Student: What stands out at this site on the bacterial RES domain-containing protein?

Tutor: An isoleucine between two aspartates in a loop, a hydrophobic spot with acidic flanks. All structures and outcomes here are computational predictions, not measurements.

Student: The target is MPHLQDYPEDIDCTWLGVDRTGAVAAFVTAGKGEIPTVLLADAAVDILQVETMLMDLPVVGDAVMHVTLPRPDDYLAMASRGVHVYDWTGHGYTRVATPATAIQYSALRDELQVMARLATFDSVDFRQCPSLSIGDLIEAIQSRF

The starting minibinder, our first template, is MDEEVVRTFRIEASGNTFVVTVLKIRDPKTGEWKRAARVRREDDPEERIFAGGGIRVFRNADDVLVVRNEYSETRYN

Structure prediction before any mutation:
């Protein structure tokens, strides 16, 4: 098994997390955003494939943008599939799109469920949390594995 | 050579298979290593390298392969 993968600097990618209610969020890194170390060390899913895999989910409802961005279609495509969408701002993640109909993590395909559950925000409800960092994960930096 | 392959993966989009190679490329002016993506349709020897901030390579909701960074967006039919 190869050693820890390098952080994918300058490669904009998406990772998934779950809140205390079982809801799902996608975190878009912009090539610089924080990624929980556990997702880089032992991923059943290549983090660079996550957005592509999300597009296989069915649209489940409307989505709302909360900020003005140049290319909102990609964020809306994720949110209309039932996930909250956060985008890296340079010092934290800001919620940029929300689903009208949120899915539970059990609606994700198996590989994505594994990833999302490794990043569990035990004290967070994504509907009530416009800003997050990986420090808000209960064990994100302390790797329990 | 000032280029290292980090990983290679495939994305299926619009009836094509695309081979995506994530690279480390050393900037000769600063010595700094930066990421780039090389994208090639599997049945086409012609390839393109995309560099710059925030490179993103994915199949979008319309089944189109998209490559974008801060400055540009390329779509493959």
């Amino acid at each position: 098994m190869p050693h820890l993968q390098d952080y994918p600097e300058d490669i904009d990618c998406t990772w998934l997390g779950v809140d205390r209610t079982g809801a799902v969020a996608a975190f878009v890194t912009a090539g610089k955003g924080e990624i929980p170390t556990v997702l880089l060390a032992d991923a059943a899913v290549d983090i660079l494939q996550v957005e592509t895999m999300l597009m296989d989910l069915p649209v489940v409802g409307d989505a709302v943008m909360h900020v003005t961005l140049p290319r909102p279609d990609d964020y809306l495509a994720m949110a209309s599939r039932g996930v909250h969408v956060y985008d890296w701002t340079g010092h934290g993640y800001t919620r940029v799109a929300t689903p009208a109909t949120a899915i539970q993590y059990s609606a994700l395909r198996d590989e994505l469920q594994v990833m999302a559950r490794l990043a569990t925000f035990d004290s967070v409800d994504f509907r009530q949390c416009p800003s997050l960092s990986i420090g808000d994960l209960i064990e994100a930096i302390q790797s329990r594995f | 050579m000032d280029e290292e392959v980090v990983r290679t993966f495939r994305i299926e989009a619009s009836g094509n298979t695309f081979v995506v190679t994530v690279l480390k490329i050393r900037d000769p002016k600063t010595g700094e290593w930066k990421r780039a993506a090389r994208v090639r349709r599997e049945d086409d020897p012609e390839e393109r390298i995309f560099a710059g901030g925030g490179i993103r390579v994915f199949r979008n909701a319309d089944d189109v392969l998209v490559v974008r960074n801060e400055y540009s967006e390329t779509r493959y039919n």

Replacements are in the binder, and the partners they touch are the target's. What about Asn60→His, where asparagine grazes Met55?

Tutor: Predicted affinity falls sharply. Histidine only brushes Asp73 instead, and such faint contacts don't explain the loss.

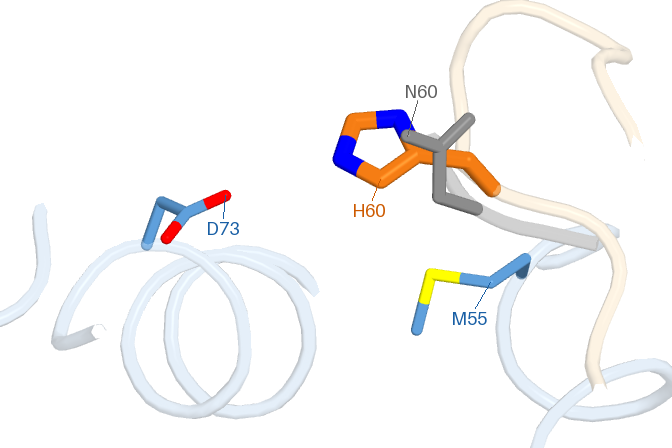
Asn60→His near Met55 and Asp73, with the old side chain gray, the new one orange and target residues blue. Each close-up shows one of several predicted models, with close polar atoms joined by dashes; the description keeps to bonds found in a majority of the models.

Student: And Lys34→Gly? The lysine just reaches Asp10.

Tutor: Predicted affinity holds steady, so we keep the template. Glycine has no lasting contact, and binder Arg35 loses its hydrogen bond to Tyr7's backbone. Both contacts seem dispensable.

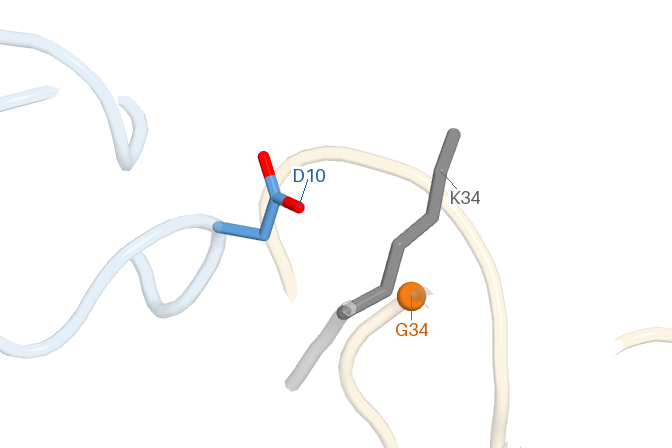
Lys34→Gly beside target Asp10.

Student: Val57 lightly touches Leu48. What does Val57→Thr do?

Tutor: That mutant is predicted to bind much more weakly. Threonine grazes Leu48 and Thr52, while binder Glu73 loses its salt bridge to Arg71. The shapes are similar, so a hydroxyl may suit this spot beside leucine poorly.

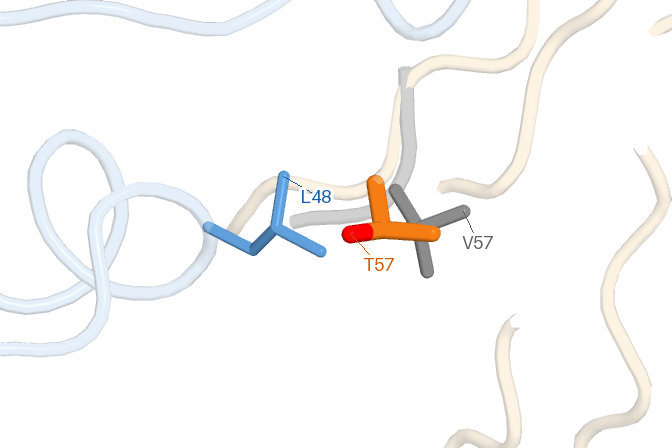
Val57→Thr with target Leu48.

Student: Take Arg35→Asn/Ala36→Met. The arginine bonds to Tyr7's backbone and lies against Glu9 and Ile11, which the alanine skims.

Tutor: Predicted affinity is about the same, and neither is kept. Asparagine bonds to Glu9's backbone and still meets Ile11, perhaps compensating. Methionine finds no steady partner.

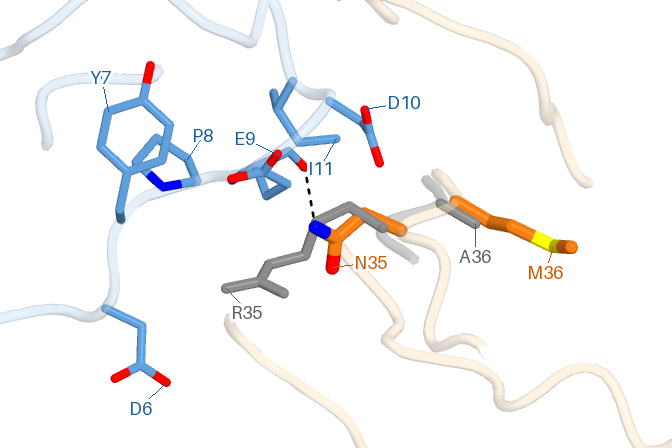
Arg35→Asn/Ala36→Met along target residues Asp6 to Ile11.

Student: How about Ser72→Thr, where serine has no regular partner?

Tutor: It leaves predicted affinity level, and the template stands. Threonine brushes Arg71, apparently too lightly to matter.

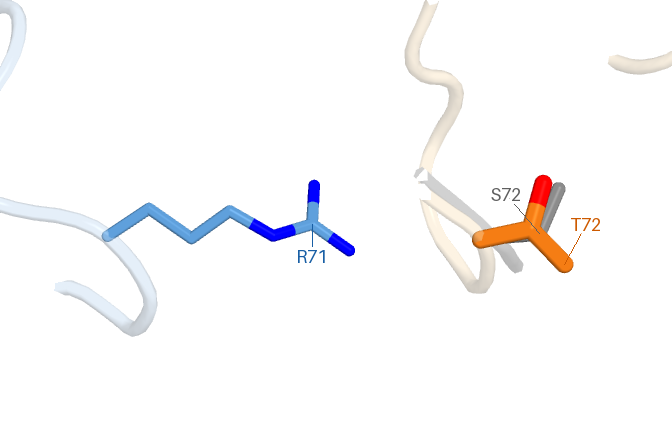
Ser72→Thr near target Arg71.

Student: Gly54, in a loop, makes a backbone-to-backbone hydrogen bond with Asp10. What of Gly54→Ala?

Tutor: Predicted affinity rises, and this becomes the template. The bond is gone, but alanine lightly touches Asp10, Asp12, Ala30 and Gly31. Its methyl may fill a small gap or steady the binder's loop.

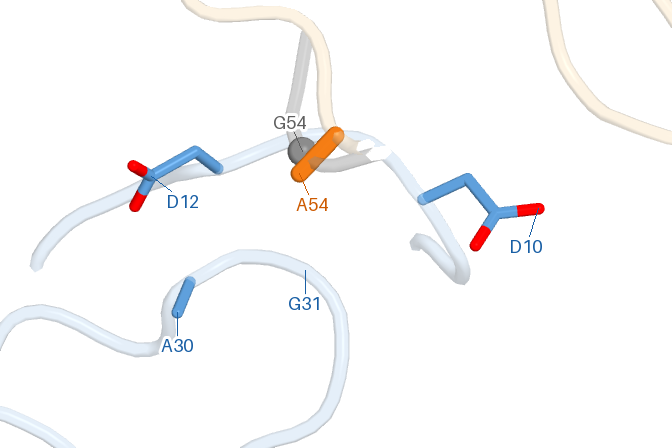
Gly54→Ala among target Asp10, Asp12, Ala30 and Gly31.

Student: And Phe9→Asn/Asn69→Asp? The ring rests on Leu48 and Gln49, while Asn69 has no stable contact.

Tutor: The pair is predicted to bind more weakly. Asn9 hydrogen-bonds to Asp46 but gives up the ring's packing, Asp69 has no partner, and binder Phe58 leaves Asp74. Lost hydrophobic cover is a plausible cause, though the replacements can't be separated.

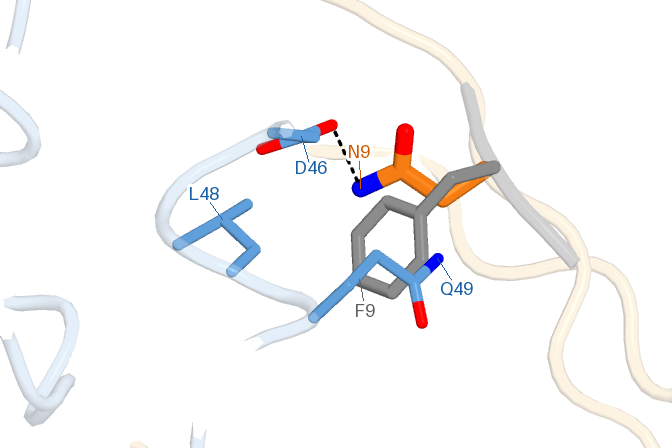
Phe9→Asn with target Asp46, Leu48 and Gln49.

Student: Val22 sits against Ile11. What happens with Val22→Ile?

Tutor: This mutant is predicted to bind more tightly and takes over as template. Isoleucine reaches both Ile11 and Leu48, so its extra carbon probably helps join two hydrophobic spots.

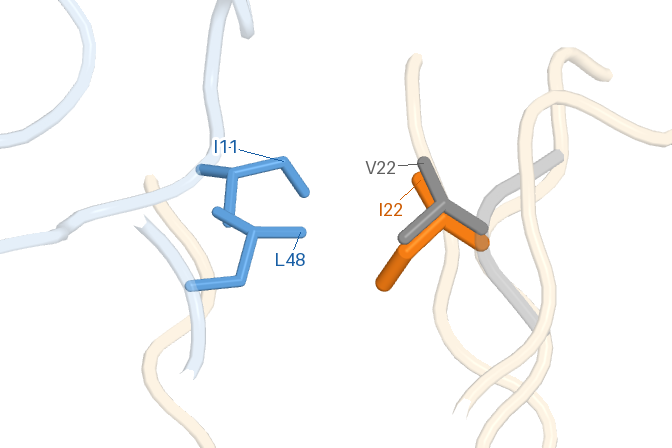
Val22→Ile with target Ile11 and Leu48.

Student: What about Arg75→Ala? The arginine makes no consistent contact.

Tutor: Nor does alanine, and predicted affinity is essentially unchanged. The side chain seems to contribute little, and the template keeps its arginine.

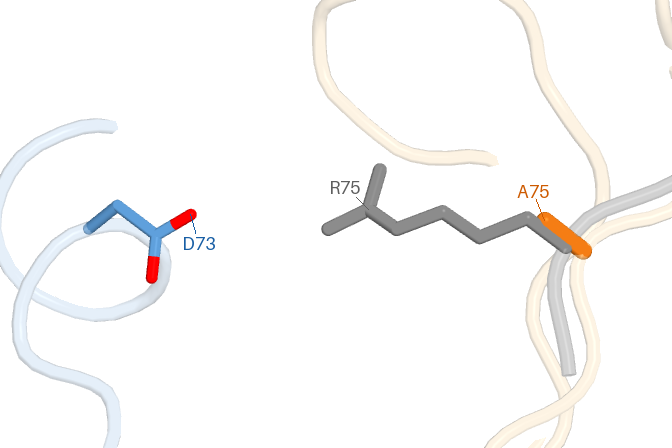
Arg75→Ala shown with target Asp73.

Student: Consider Ala61→Val/Asn69→Gln. The alanine grazes Met55, Ala77 and Arg81, and the asparagine now skims Arg71.

Tutor: Predicted affinity falls steeply. Valine presses on Ala77, and glutamine has no steady contact. Binder Arg75 gains Asp12, Ala30 and Tyr75, but binder Arg59 loses its backbone bond to Thr52, and binder Glu73 its bridge to Arg71. Valine may crowd the target's helix, though glutamine could share the blame.

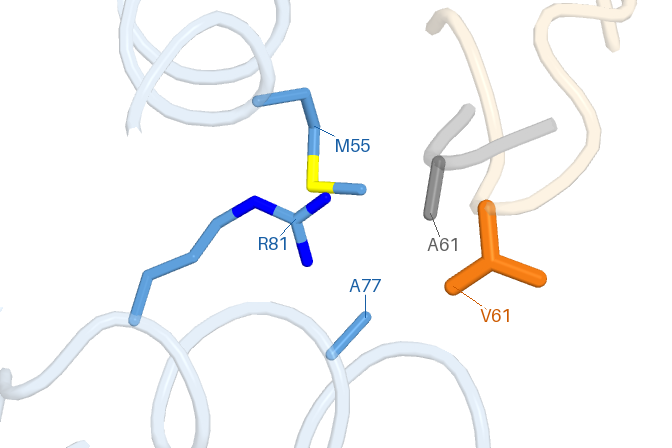
Ala61→Val facing target Met55, Ala77 and Arg81.

Student: And Ala54→Asp, where alanine lightly meets Asp10, Asp12, Ala30 and Gly31?

Tutor: Predicted affinity falls. Aspartate lies against Ala30 and forms a salt bridge with Lys32, but it also sits close to Asp10. Repulsion there probably outweighs the new bridge.

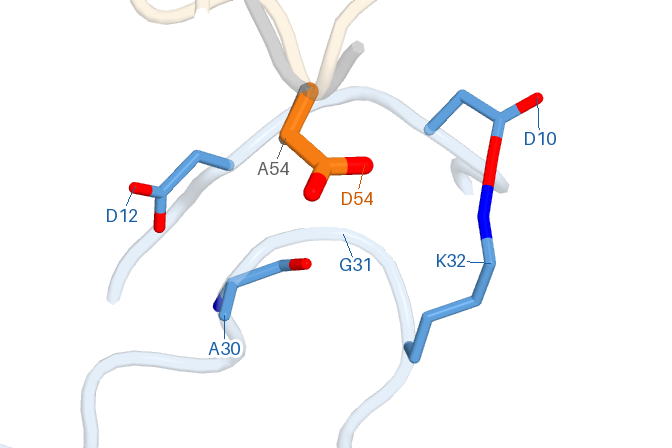
Ala54→Asp among target Asp10, Asp12, Ala30, Gly31 and Lys32.

Student: Arg68 forms a salt bridge with Asp74 and rests against the like-charged Arg71. How does Arg68→Asn fare?

Tutor: It is predicted to bind far more weakly. Asparagine holds neither partner, and binder Arg56 now lies near Arg71. The long arginine's bridge and packing appear to be worth more than the repulsion costs.

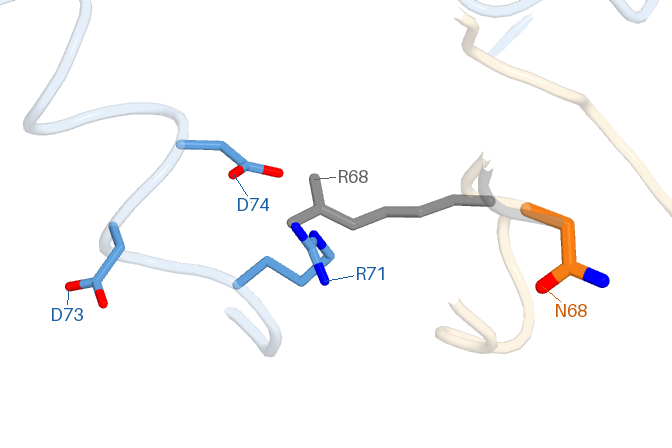
Arg68→Asn with target Arg71, Asp73 and Asp74.

Student: What of Ile55→Leu/Phe58→Val? Ile55 lies on Ile11 and bonds backbone to backbone with Asp10 and Asp12. Phe58 covers Glu51 and Asp74.

Tutor: Predicted affinity hardly moves, so the template stays. Leucine preserves all the isoleucine's contacts, and valine retains Glu51. This suggests the ring's contact with Asp74 is expendable.

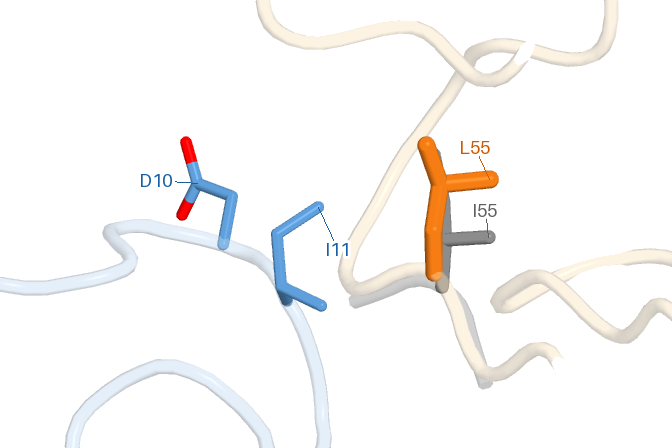
Ile55→Leu beside target Asp10 and Ile11.

Student: And Ile55→His, at that same contact with Asp10, Ile11 and Asp12?

Tutor: There is a large fall in predicted affinity. The binder shifts, histidine keeps only the backbone bond to Asp12, and binder Glu73 loses Arg71. A polar ring probably can't sit on Ile11 in a way that keeps the backbones aligned.

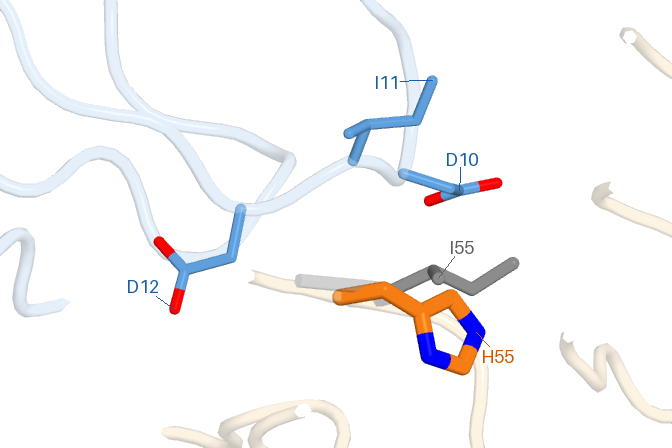
Ile55→His with target Asp10, Ile11 and Asp12.

Student: How about Ile22→Met/Ala61→Ile? Ile22 spans Ile11 and Leu48, and Ala61 brushes Met55, Ala77 and Arg81.

Tutor: The mutant is predicted to bind much more weakly. Methionine keeps only Ile11, and Ile61 presses on Ala77. Either could be responsible, although both mutants that enlarge Ala61 fare badly, hinting at limited room.

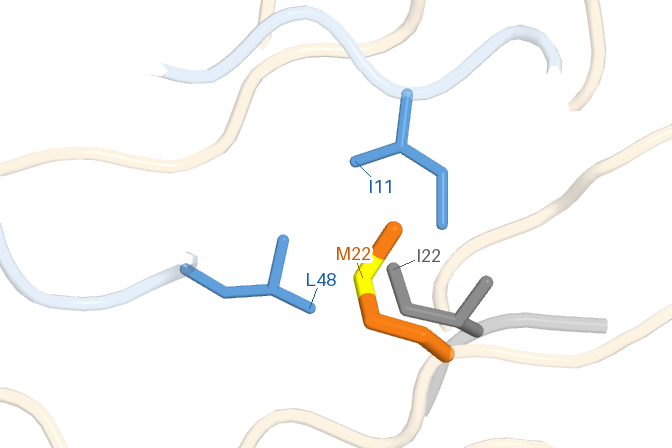
Ile22→Met with target Ile11 and Leu48.

Student: And Arg7→His/Arg35→Ala? Arg7 forms a salt bridge with Asp46 and leans on Leu48. Arg35 now lies against Glu9 and Asp10.

Tutor: Predicted affinity rises, giving a new template. Histidine hydrogen-bonds to Asp46 and nestles against both it and Leu48, while alanine keeps Asp10. Compact side chains may fit better than flexible arginines here, but neither replacement can be credited alone.

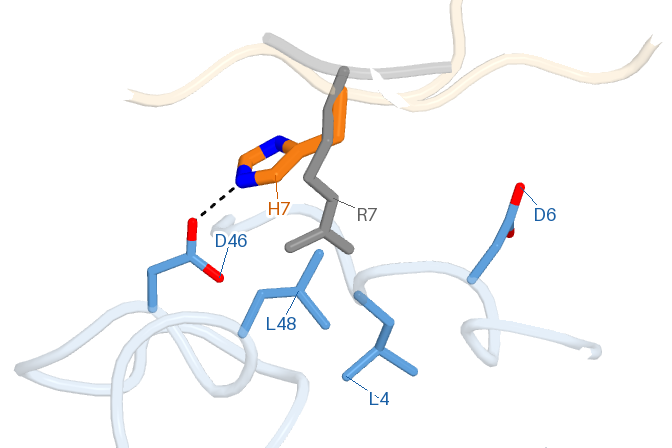
Arg7→His with target Leu4, Asp6, Asp46 and Leu48.

Student: What about Ala35→Leu/Ile55→Arg? Ala35 rests on Asp10, and Ile55 has its backbone bonds to Asp10 and Asp12.

Tutor: Predicted affinity falls a long way. No reliable binding arrangement emerges, so new contacts can't be described. Arginine may disturb the backbone pairing, as histidine does, though leucine could also crowd the loop.

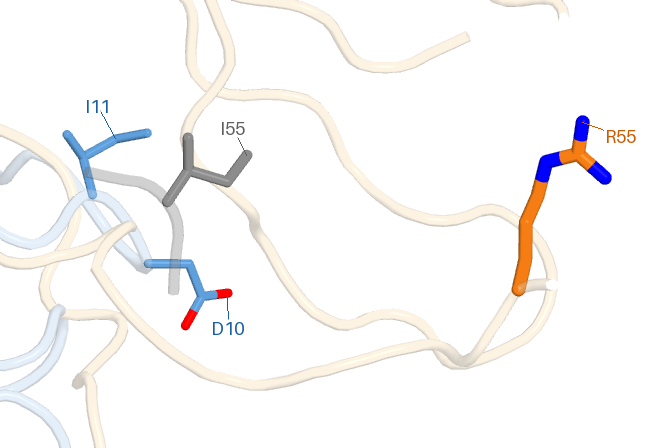
Ile55→Arg laid onto the earlier design's pose, beside target Asp10 and Ile11.

Student: Which design comes out best overall?

Tutor: The one carrying Arg7→His/Val22→Ile/Arg35→Ala/Gly54→Ala. It has a confidently modelled interface and is predicted to bind far more tightly than the start.

Its sequence is MDEEVVHTFRIEASGNTFVVTILKIRDPKTGEWKAAARVRREDDPEERIFAGGAIRVFRNADDVLVVRNEYSETRYN

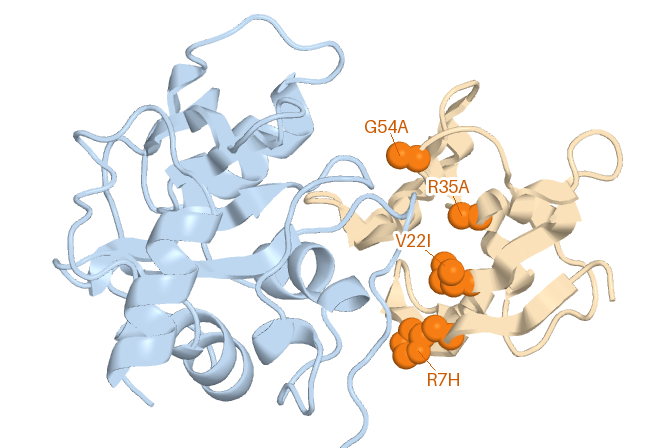
The whole final complex, target pale blue and binder pale orange, with side chains that differ from the start as orange spheres.

Student: So what does this target want from a binder?

Tutor: The predictions favor a strand that pairs with the backbone of target Asp10 and Asp12, with isoleucine or leucine at binder position 55 and a small alanine at 54. They also favor hydrophobic cover for target Ile11 and Leu48, supplied by binder Ile22 and Phe9, with Val57 nearby. His7, beside target Asp46, and Ala35 are favored as a pair.

On the target's acidic helices, the best model keeps three binder arginines: Arg56 to Glu51 and Asp74, Arg59 to Asp56 and Thr52, and Arg68 to Asp74. Only Arg68 is tested directly. Binder Glu73 answers target Arg71, a bridge missing from several mutants with much weaker predicted binding.

The predictions argue against polar side chains at binder positions 55 and 57, negative charge at 54, histidine at 60 and a short residue at 68. Less certainly, they discourage bulk at 61 and losing the ring at 9.